Interviewer: The target is a bacterial PPC domain-containing protein: MWFFKPETFFLERLNHGADLLGSITEIFRQHRGRMGSFTAIGAVKKAHIAFYDQERKEYLDSVIDEPAEILSCVGNVSEVEGEISVHAHITLGYRDGIARGGHLLEGTEVFACELFGAILEGEVLCREFDDVTGLKLWKRE

The starting binder is a nanobody, numbered sequentially along its chain: QVQLQESGGGLVQAGGSLRLSCAASGSISSSNAMGWYRQAPGKQREFVAISVSNGPSYAGSVKGRFTISRDNAKNTVYLQMNSLEPEDTAVYYCNVRIGYDRYWGQGTQVTVSA

Modelled complex:
Amino acid sequence: MWFFKPETFFLERLNHGADLLGSITEIFRQHRGRMGSFTAIGAVKKAHIAFYDQERKEYLDSVIDEPAEILSCVGNVSEVEGEISVHAHITLGYRDGIARGGHLLEGTEVFACELFGAILEGEVLCREFDDVTGLKLWKRE
Amino acid sequence: QVQLQESGGGLVQAGGSLRLSCAASGSISSSNAMGWYRQAPGKQREFVAISVSNGPSYAGSVKGRFTISRDNAKNTVYLQMNSLEPEDTAVYYCNVRIGYDRYWGQGTQVTVSA
Repeated sequence: MWFFKPETFFLERLNHGADLLGSITEIFRQHRGRMGSFTAIGAVKKAHIAFYDQERKEYLDSVIDEPAEILSCVGNVSEVEGEISVHAHITLGYRDGIARGGHLLEGTEVFACELFGAILEGEVLCREFDDVTGLKLWKRE
Repeated sequence: QVQLQESGGGLVQAGGSLRLSCAASGSISSSNAMGWYRQAPGKQREFVAISVSNGPSYAGSVKGRFTISRDNAKNTVYLQMNSLEPEDTAVYYCNVRIGYDRYWGQGTQVTVSA
């Protein structure tokens, strides 16, 4: 378990047409936020998401080229090999109340988005490959 | 570990066609997303097309003119580019995503003259 103090909280309105994951990443990079947490709501024009196949240890990508509500976008910020890495999951609302979601990837295009973020003060966590899951996870000592 | 080799770029007149190829070597699964990005001088690299498990997807600026296809037996992805415009001039990069990592080719120049 790792303990942090809040350094800064912020609200931001993302640009229409911007990449969702890329925008979050750039905001944290510009403010030197190496550790963070965030949530977002809004709408996307198009989504690029993935599902992790736990048996094959592979991500299966899907692109959904349809407008959708951002019902939730939640994630954290840490480091991979000394670089800021944003890990986010997204739940999208479609016509007739159908929900779809997964691991957020580059290629998810913002229609409108309101981001709440927290920059955390404390030890910088790094993700490393974990043989059991096939995922990059925060290293335990 | 994973290497990507693009080919098929060149100089073409507006309205013409080119077909790009990208051969991948190393440990690649047919479920790994493969795609094309491009970078014009003074601009950031931008998405063009991707082959994913639920079918192909395209940037709006190329939809209807470009077609991505994939030969899984050869681990090769193709980009058929029709009705080329001067604005399509860029270095075209092949990409594969494996887990969290993106692997990029060296790029192939496409130049469309007026």

Designer: All structures and binding outcomes here are computer predictions, not measurements.

Interviewer: Would you expect S31->P to loosen the binder's hold on the target?

Designer: No, it is predicted to tighten it, and this becomes the working design. In CDR1, S31 and S29 both lose hydrogen bonds to target E58, and proline makes no lasting contact. However, binder N32 now rests against target Y59 and D61, hydrogen-bonding to the latter. Proline may help by shaping the loop.

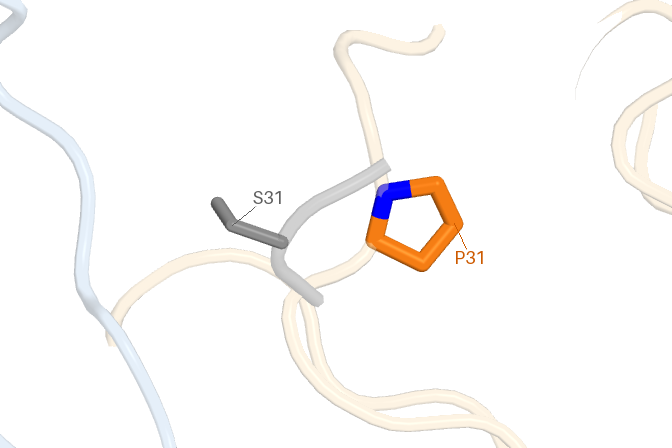
S31->P, with the old binder laid onto the new pose, the old side chain gray and the new orange; target residues, otherwise blue, are too distant to draw. Throughout, dashed lines are the polar contacts of just the one model drawn; only those that persist from model to model count as bonds in the text.

Interviewer: Is N54->Y/Y100->E a stronger binder than the working design?

Designer: No, it is predicted to be far weaker. Beforehand, CDR2's N54 lies against target S62 and hydrogen-bonds to the backbone of target V63, while CDR3's Y100 packs and hydrogen-bonds with target Y59. The variant cannot be placed reliably, so its contacts are unknown, and either mutation could be responsible.

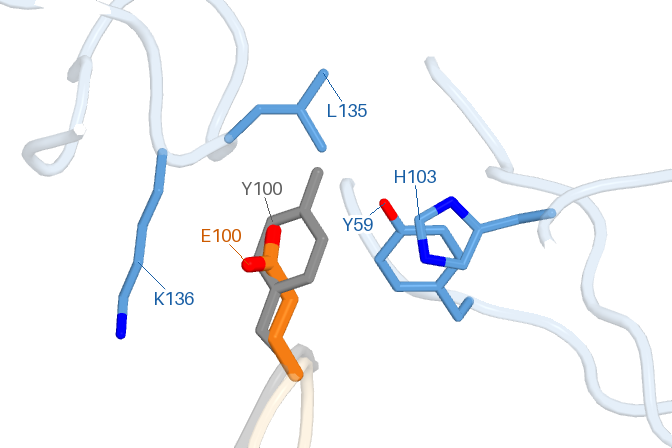
Y100->E, with target Y59, H103, L135 and K136.

Interviewer: Which direction does affinity move with N32->D/D101->E?

Designer: Sharply downward in the prediction, with no dependable binding arrangement. Binder N32 is a partner of target D61, so aspartate there could bring like charges together. In CDR3, glutamate keeps the charge D101 uses to pair with target K136, but lengthens its reach. This design cannot separate those effects.

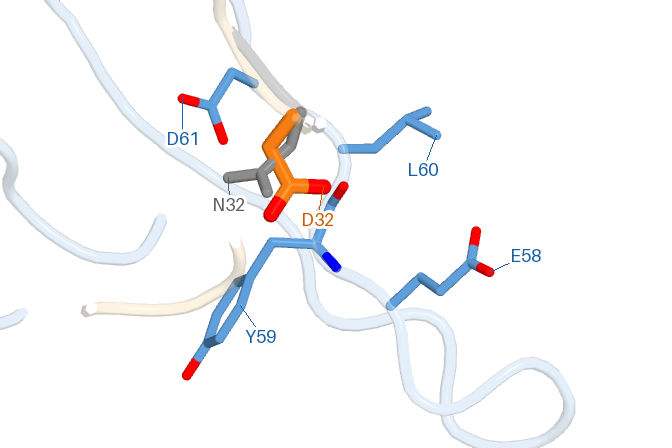
N32->D laid onto the earlier pose, with target E58, Y59, L60 and D61.

Interviewer: Would you expect S53->N/S57->A/D101->Y to loosen the hold?

Designer: Yes, the modelled hold loosens greatly, and the pose is uncertain. In the working design, CDR2's S53 hydrogen-bonds to the backbone of target D61, and binder S57 bonds to target K46 while touching V63. Alanine removes that hydroxyl at 57, and tyrosine removes the charge facing target K136. Any of the mutations might contribute.

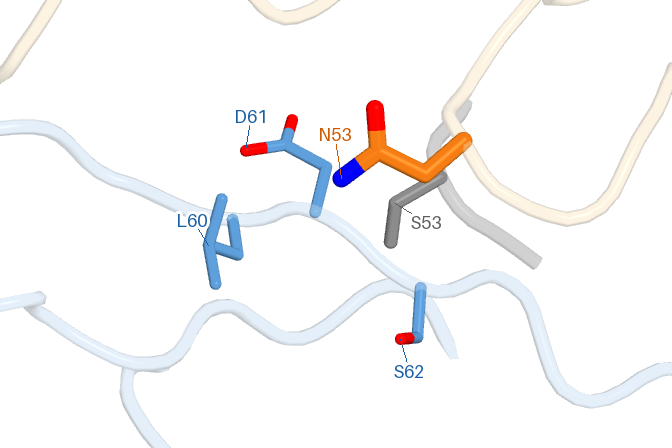
S53->N, with target L60, D61 and S62.

Interviewer: Does Y100->F/R102->H bind more strongly than the working design?

Designer: No, predicted binding is much weaker, with no trustworthy pose. Phenylalanine lacks the hydroxyl that binder Y100 can offer target Y59. Histidine is shorter than arginine and mostly neutral, so it probably cannot replace the salt bridge from CDR3's R102 to target E106.

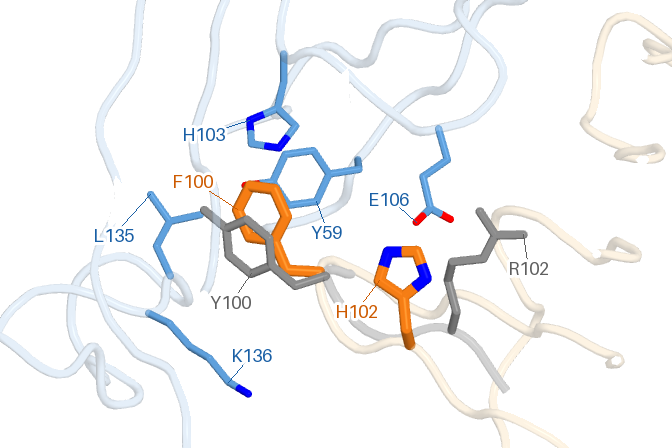
Y100->F/R102->H, with target Y59, H103, E106, L135 and K136.

Interviewer: Where does affinity go with N32->D alone?

Designer: Steeply downward, as computed, and again the binder finds no convincing placement. This mutation is therefore damaging by itself. Aspartate is about asparagine's size, but trades a hydrogen-bond donor for a negative charge beside target D61, which suggests repulsion.

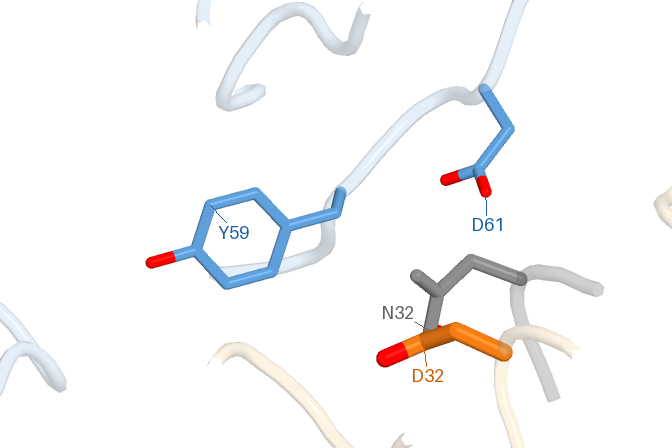
N32->D, with target Y59 and D61.

Interviewer: Would you expect Y100->N to loosen the hold?

Designer: Yes, the predicted hold loosens. Binder N100 still touches target Y59, but hydrogen-bonds to the backbone of target G134 instead. The pose shifts: binder F47 and I50 reach target G107 and H48, while binder N32 exchanges its earlier contacts for a bond to target Y59's backbone. The gains apparently fail to cover the losses.

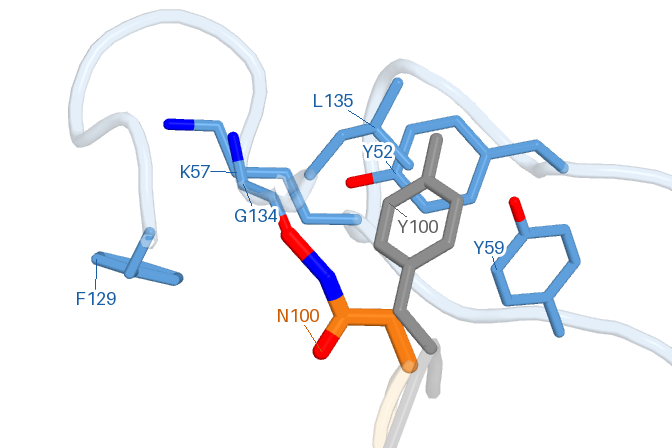
Y100->N, with the old binder laid onto the new pose, near target residues including Y59, G134 and L135.

Interviewer: Is N32->R/Y58->K stronger than the working design?

Designer: No, it is computed to be far weaker, and its placement is unresolved. Arginine might complement the acidic target D61, but may be too long for the space binder N32 occupies. CDR2's Y58 only grazes target K46 and D65, so lysine there would face mixed charges. Neither explanation is isolated.

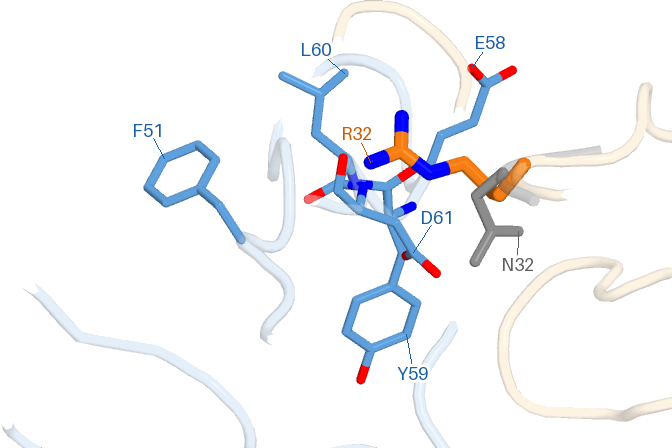
N32->R laid onto the earlier pose, with target F51, E58, Y59, L60 and D61.

Interviewer: Which way does affinity move with Y100->W?

Designer: Essentially nowhere in the prediction, so the working design keeps tyrosine. Tryptophan preserves both the packing and the hydrogen bond with target Y59, and also reaches target H87 and H103. That extra surface brings no evident benefit.

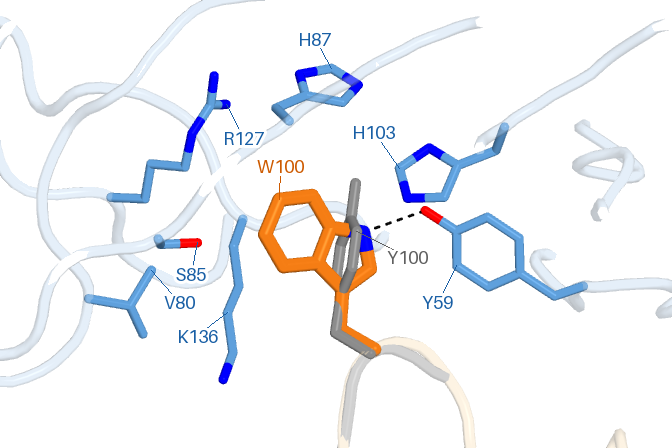
Y100->W, with target residues including Y59, H87 and H103.

Interviewer: Would you expect P56->T/S57->V/Y100->D to loosen the hold?

Designer: No, the modelled hold tightens, and all three join the working design. In CDR2, T56 bonds through its backbone to target K46, while V57 gives up serine's bond to that lysine and sits against target V63 and G107. Binder D100 loses the hydrogen bond to target Y59, but lies against Y59 and L135 and bonds to the backbone of target K136, whose positive charge may suit it.

The pose also shifts. Framework Y37 and F47 engage target E106, and framework Q44 meets target R29, while binder N32 and V52 lose some packing. No single mutation can claim the gain here.

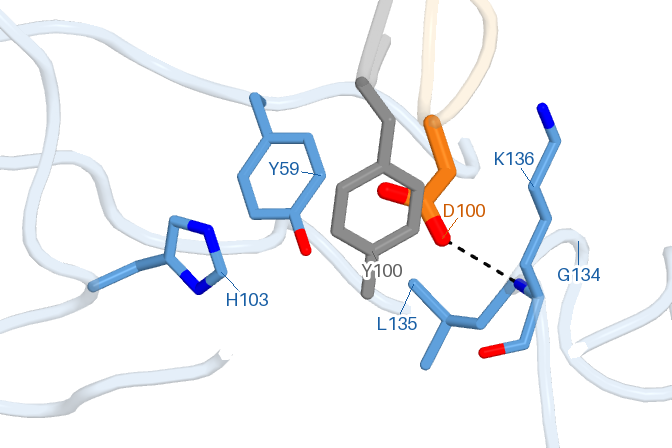
Y100->D, with target Y59, H103, G134, L135 and K136.

Interviewer: Is the T56->P reversion stronger than this working design?

Designer: No, it is predicted to be weaker, so threonine stays. The backbone bond to target K46 disappears, as does binder N32's bond to target D61. Position 56 thus matters by itself in this setting, perhaps because proline's ring restricts how the backbone can face the lysine.

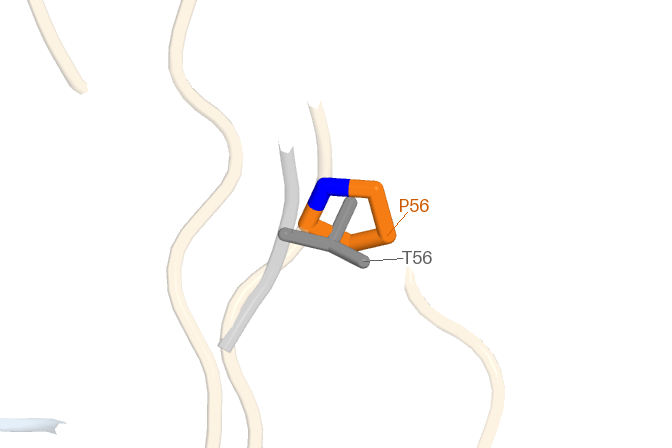
T56->P, with no target residue near enough to draw.

Interviewer: Which direction does affinity take with N32->Y/D100->K?

Designer: Downward, as modelled. Binder Y32 loses the bond to target D61 and finds no stable replacement. Binder K100 leaves target Y59, L135 and K136 for F129, and binder D101 loses its salt bridge to target K136. A positive charge may be unwelcome near that lysine, though the tyrosine could also be costly.

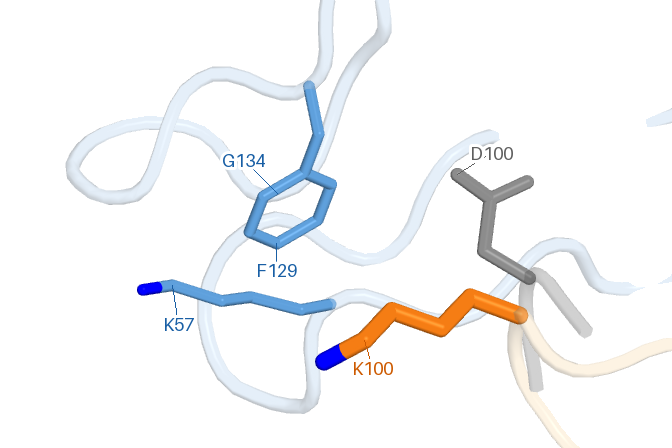
D100->K, with the old binder laid onto the new pose, near target K57, F129 and G134.

Interviewer: Would you expect G55->L/D101->A to loosen the hold?

Designer: Yes, the predicted loss is large. In CDR2, leucine only brushes target V63, as glycine does, while alanine cannot keep the salt bridge to target K136. Binder N32 also loses target D61, and new contacts from binder Q44 and Y58 do not compensate. The missing charge is a plausible cause, although leucine is not cleared.

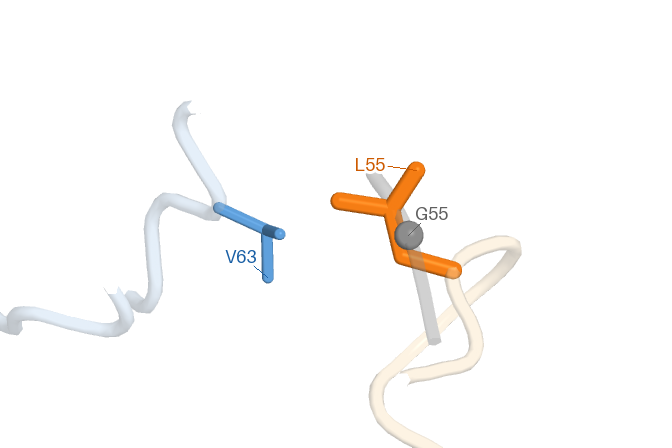
G55->L, with target V63.

Interviewer: Is D100->F/R102->Q a stronger binder than the working design?

Designer: No, it is expected to be much weaker. Binder F100 lies against target Y59 and H103, but gives up target L135 and the bond to K136's backbone. Neutral Q102 scarcely reaches target E106, ending that salt bridge, and binder N32 switches from target D61 to Y59's backbone. Aromatic packing seems a poor exchange for these polar contacts.

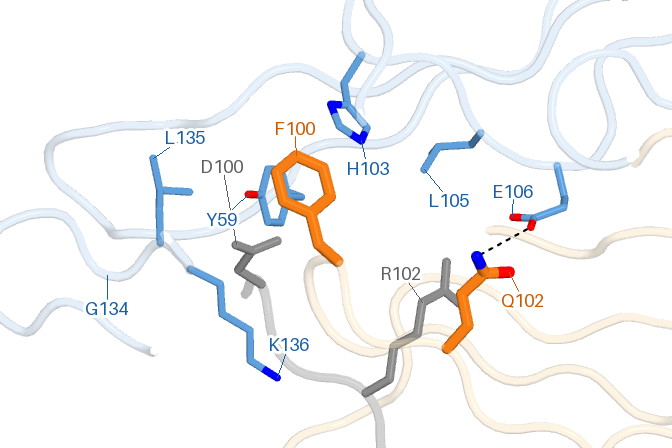
D100->F/R102->Q, with target residues including Y59, H103, E106, L135 and K136.

Interviewer: Which way does affinity move with P31->T/V52->A?

Designer: Strongly upward in the prediction, and both mutations enter the working design. Binder T31 only skims target Y59, where proline has no lasting contact, and CDR2's A52 touches target D61 just as valine does. The larger changes are nearby: binder N32 moves its hydrogen bond from target D61 to E58, binder I50 meets target E106, and binder N54 settles against target S62. A smaller residue at 52 and a freer CDR1 may let the loops seat better, but their shares are unknown.

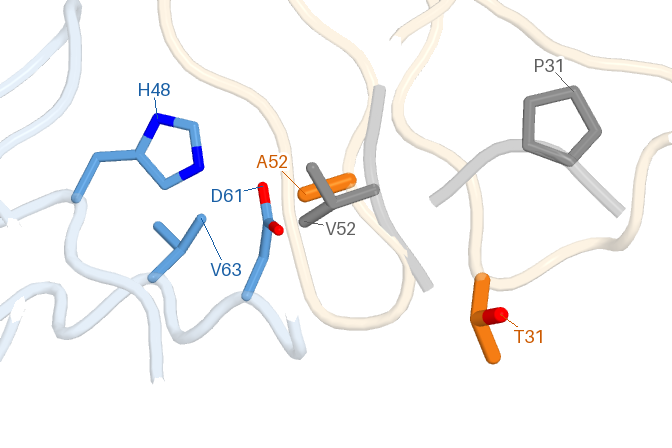
P31->T/V52->A, with target H48, D61 and V63.

Interviewer: Would you expect G55->V/I98->D/D101->Y to loosen the hold?

Designer: Yes, the computed hold is far looser. Binder V55 gains packing against target D61 and V63. In CDR3, D98 replaces a residue that hardly meets target E58 and takes over the salt bridge to target K136, while binder Y101 turns to target V80 and E83. The pose shifts, breaking the bonds from binder N32 and Y37 to target E58 and E106. Relocating a salt bridge may not preserve the surrounding fit.

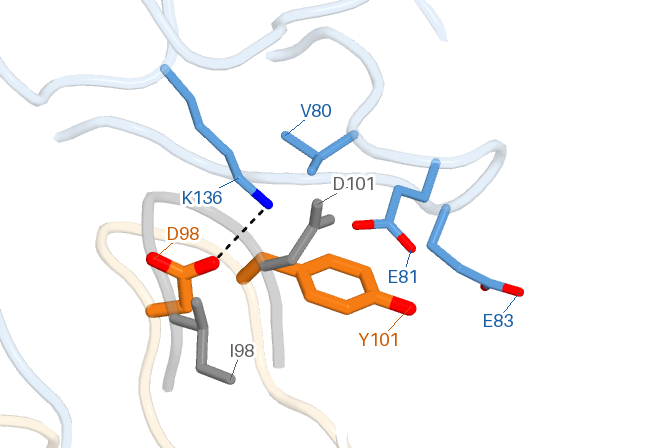
I98->D/D101->Y, with the old binder laid onto the new pose, near target V80, E81, E83 and K136.

Interviewer: Which design comes out best overall?

Designer: The one carrying S31->T/V52->A/P56->T/S57->V/Y100->D. It is predicted to bind far better than the starting nanobody, with a confidently modelled interface.

Its sequence is: QVQLQESGGGLVQAGGSLRLSCAASGSISSTNAMGWYRQAPGKQREFVAISASNGTVYAGSVKGRFTISRDNAKNTVYLQMNSLEPEDTAVYYCNVRIGDDRYWGQGTQVTVSA

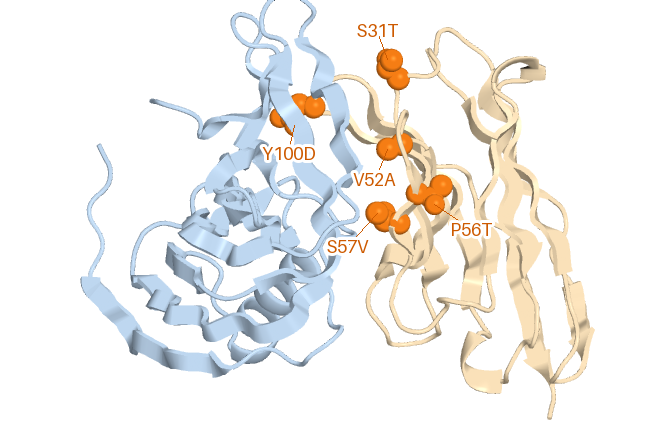
The final complex, with the target pale blue, the binder pale orange and side chains that differ from the start as orange spheres.

Interviewer: What does this target want from a binder?

Designer: The predictions favor a CDR3 with well-placed charges: R97 and R102 facing target D61 and E106, and D101 facing target K136. Every design altering 101 or 102 fares much worse, though always with other mutations present. At binder 100, the favored designs keep contact with target Y59, using tyrosine or tryptophan in the earlier pose and aspartate in the later one.

In CDR2, they favor small A52 alongside CDR1's T31, N54 bonding to target V63's backbone, T56 presenting its backbone to target K46, and hydrophobic V57 against target H48, V63 and G107. CDR1's neutral N32 bonds to target E58, and the framework aromatics Y37 and F47 cover target E106.

They argue most directly against aspartate at binder 32, proline at 56 and, in the earlier pose, asparagine at 100. Bulky residues at 32 or 55 and lysine at 100 also look unfavorable, but that evidence comes only from combined mutations.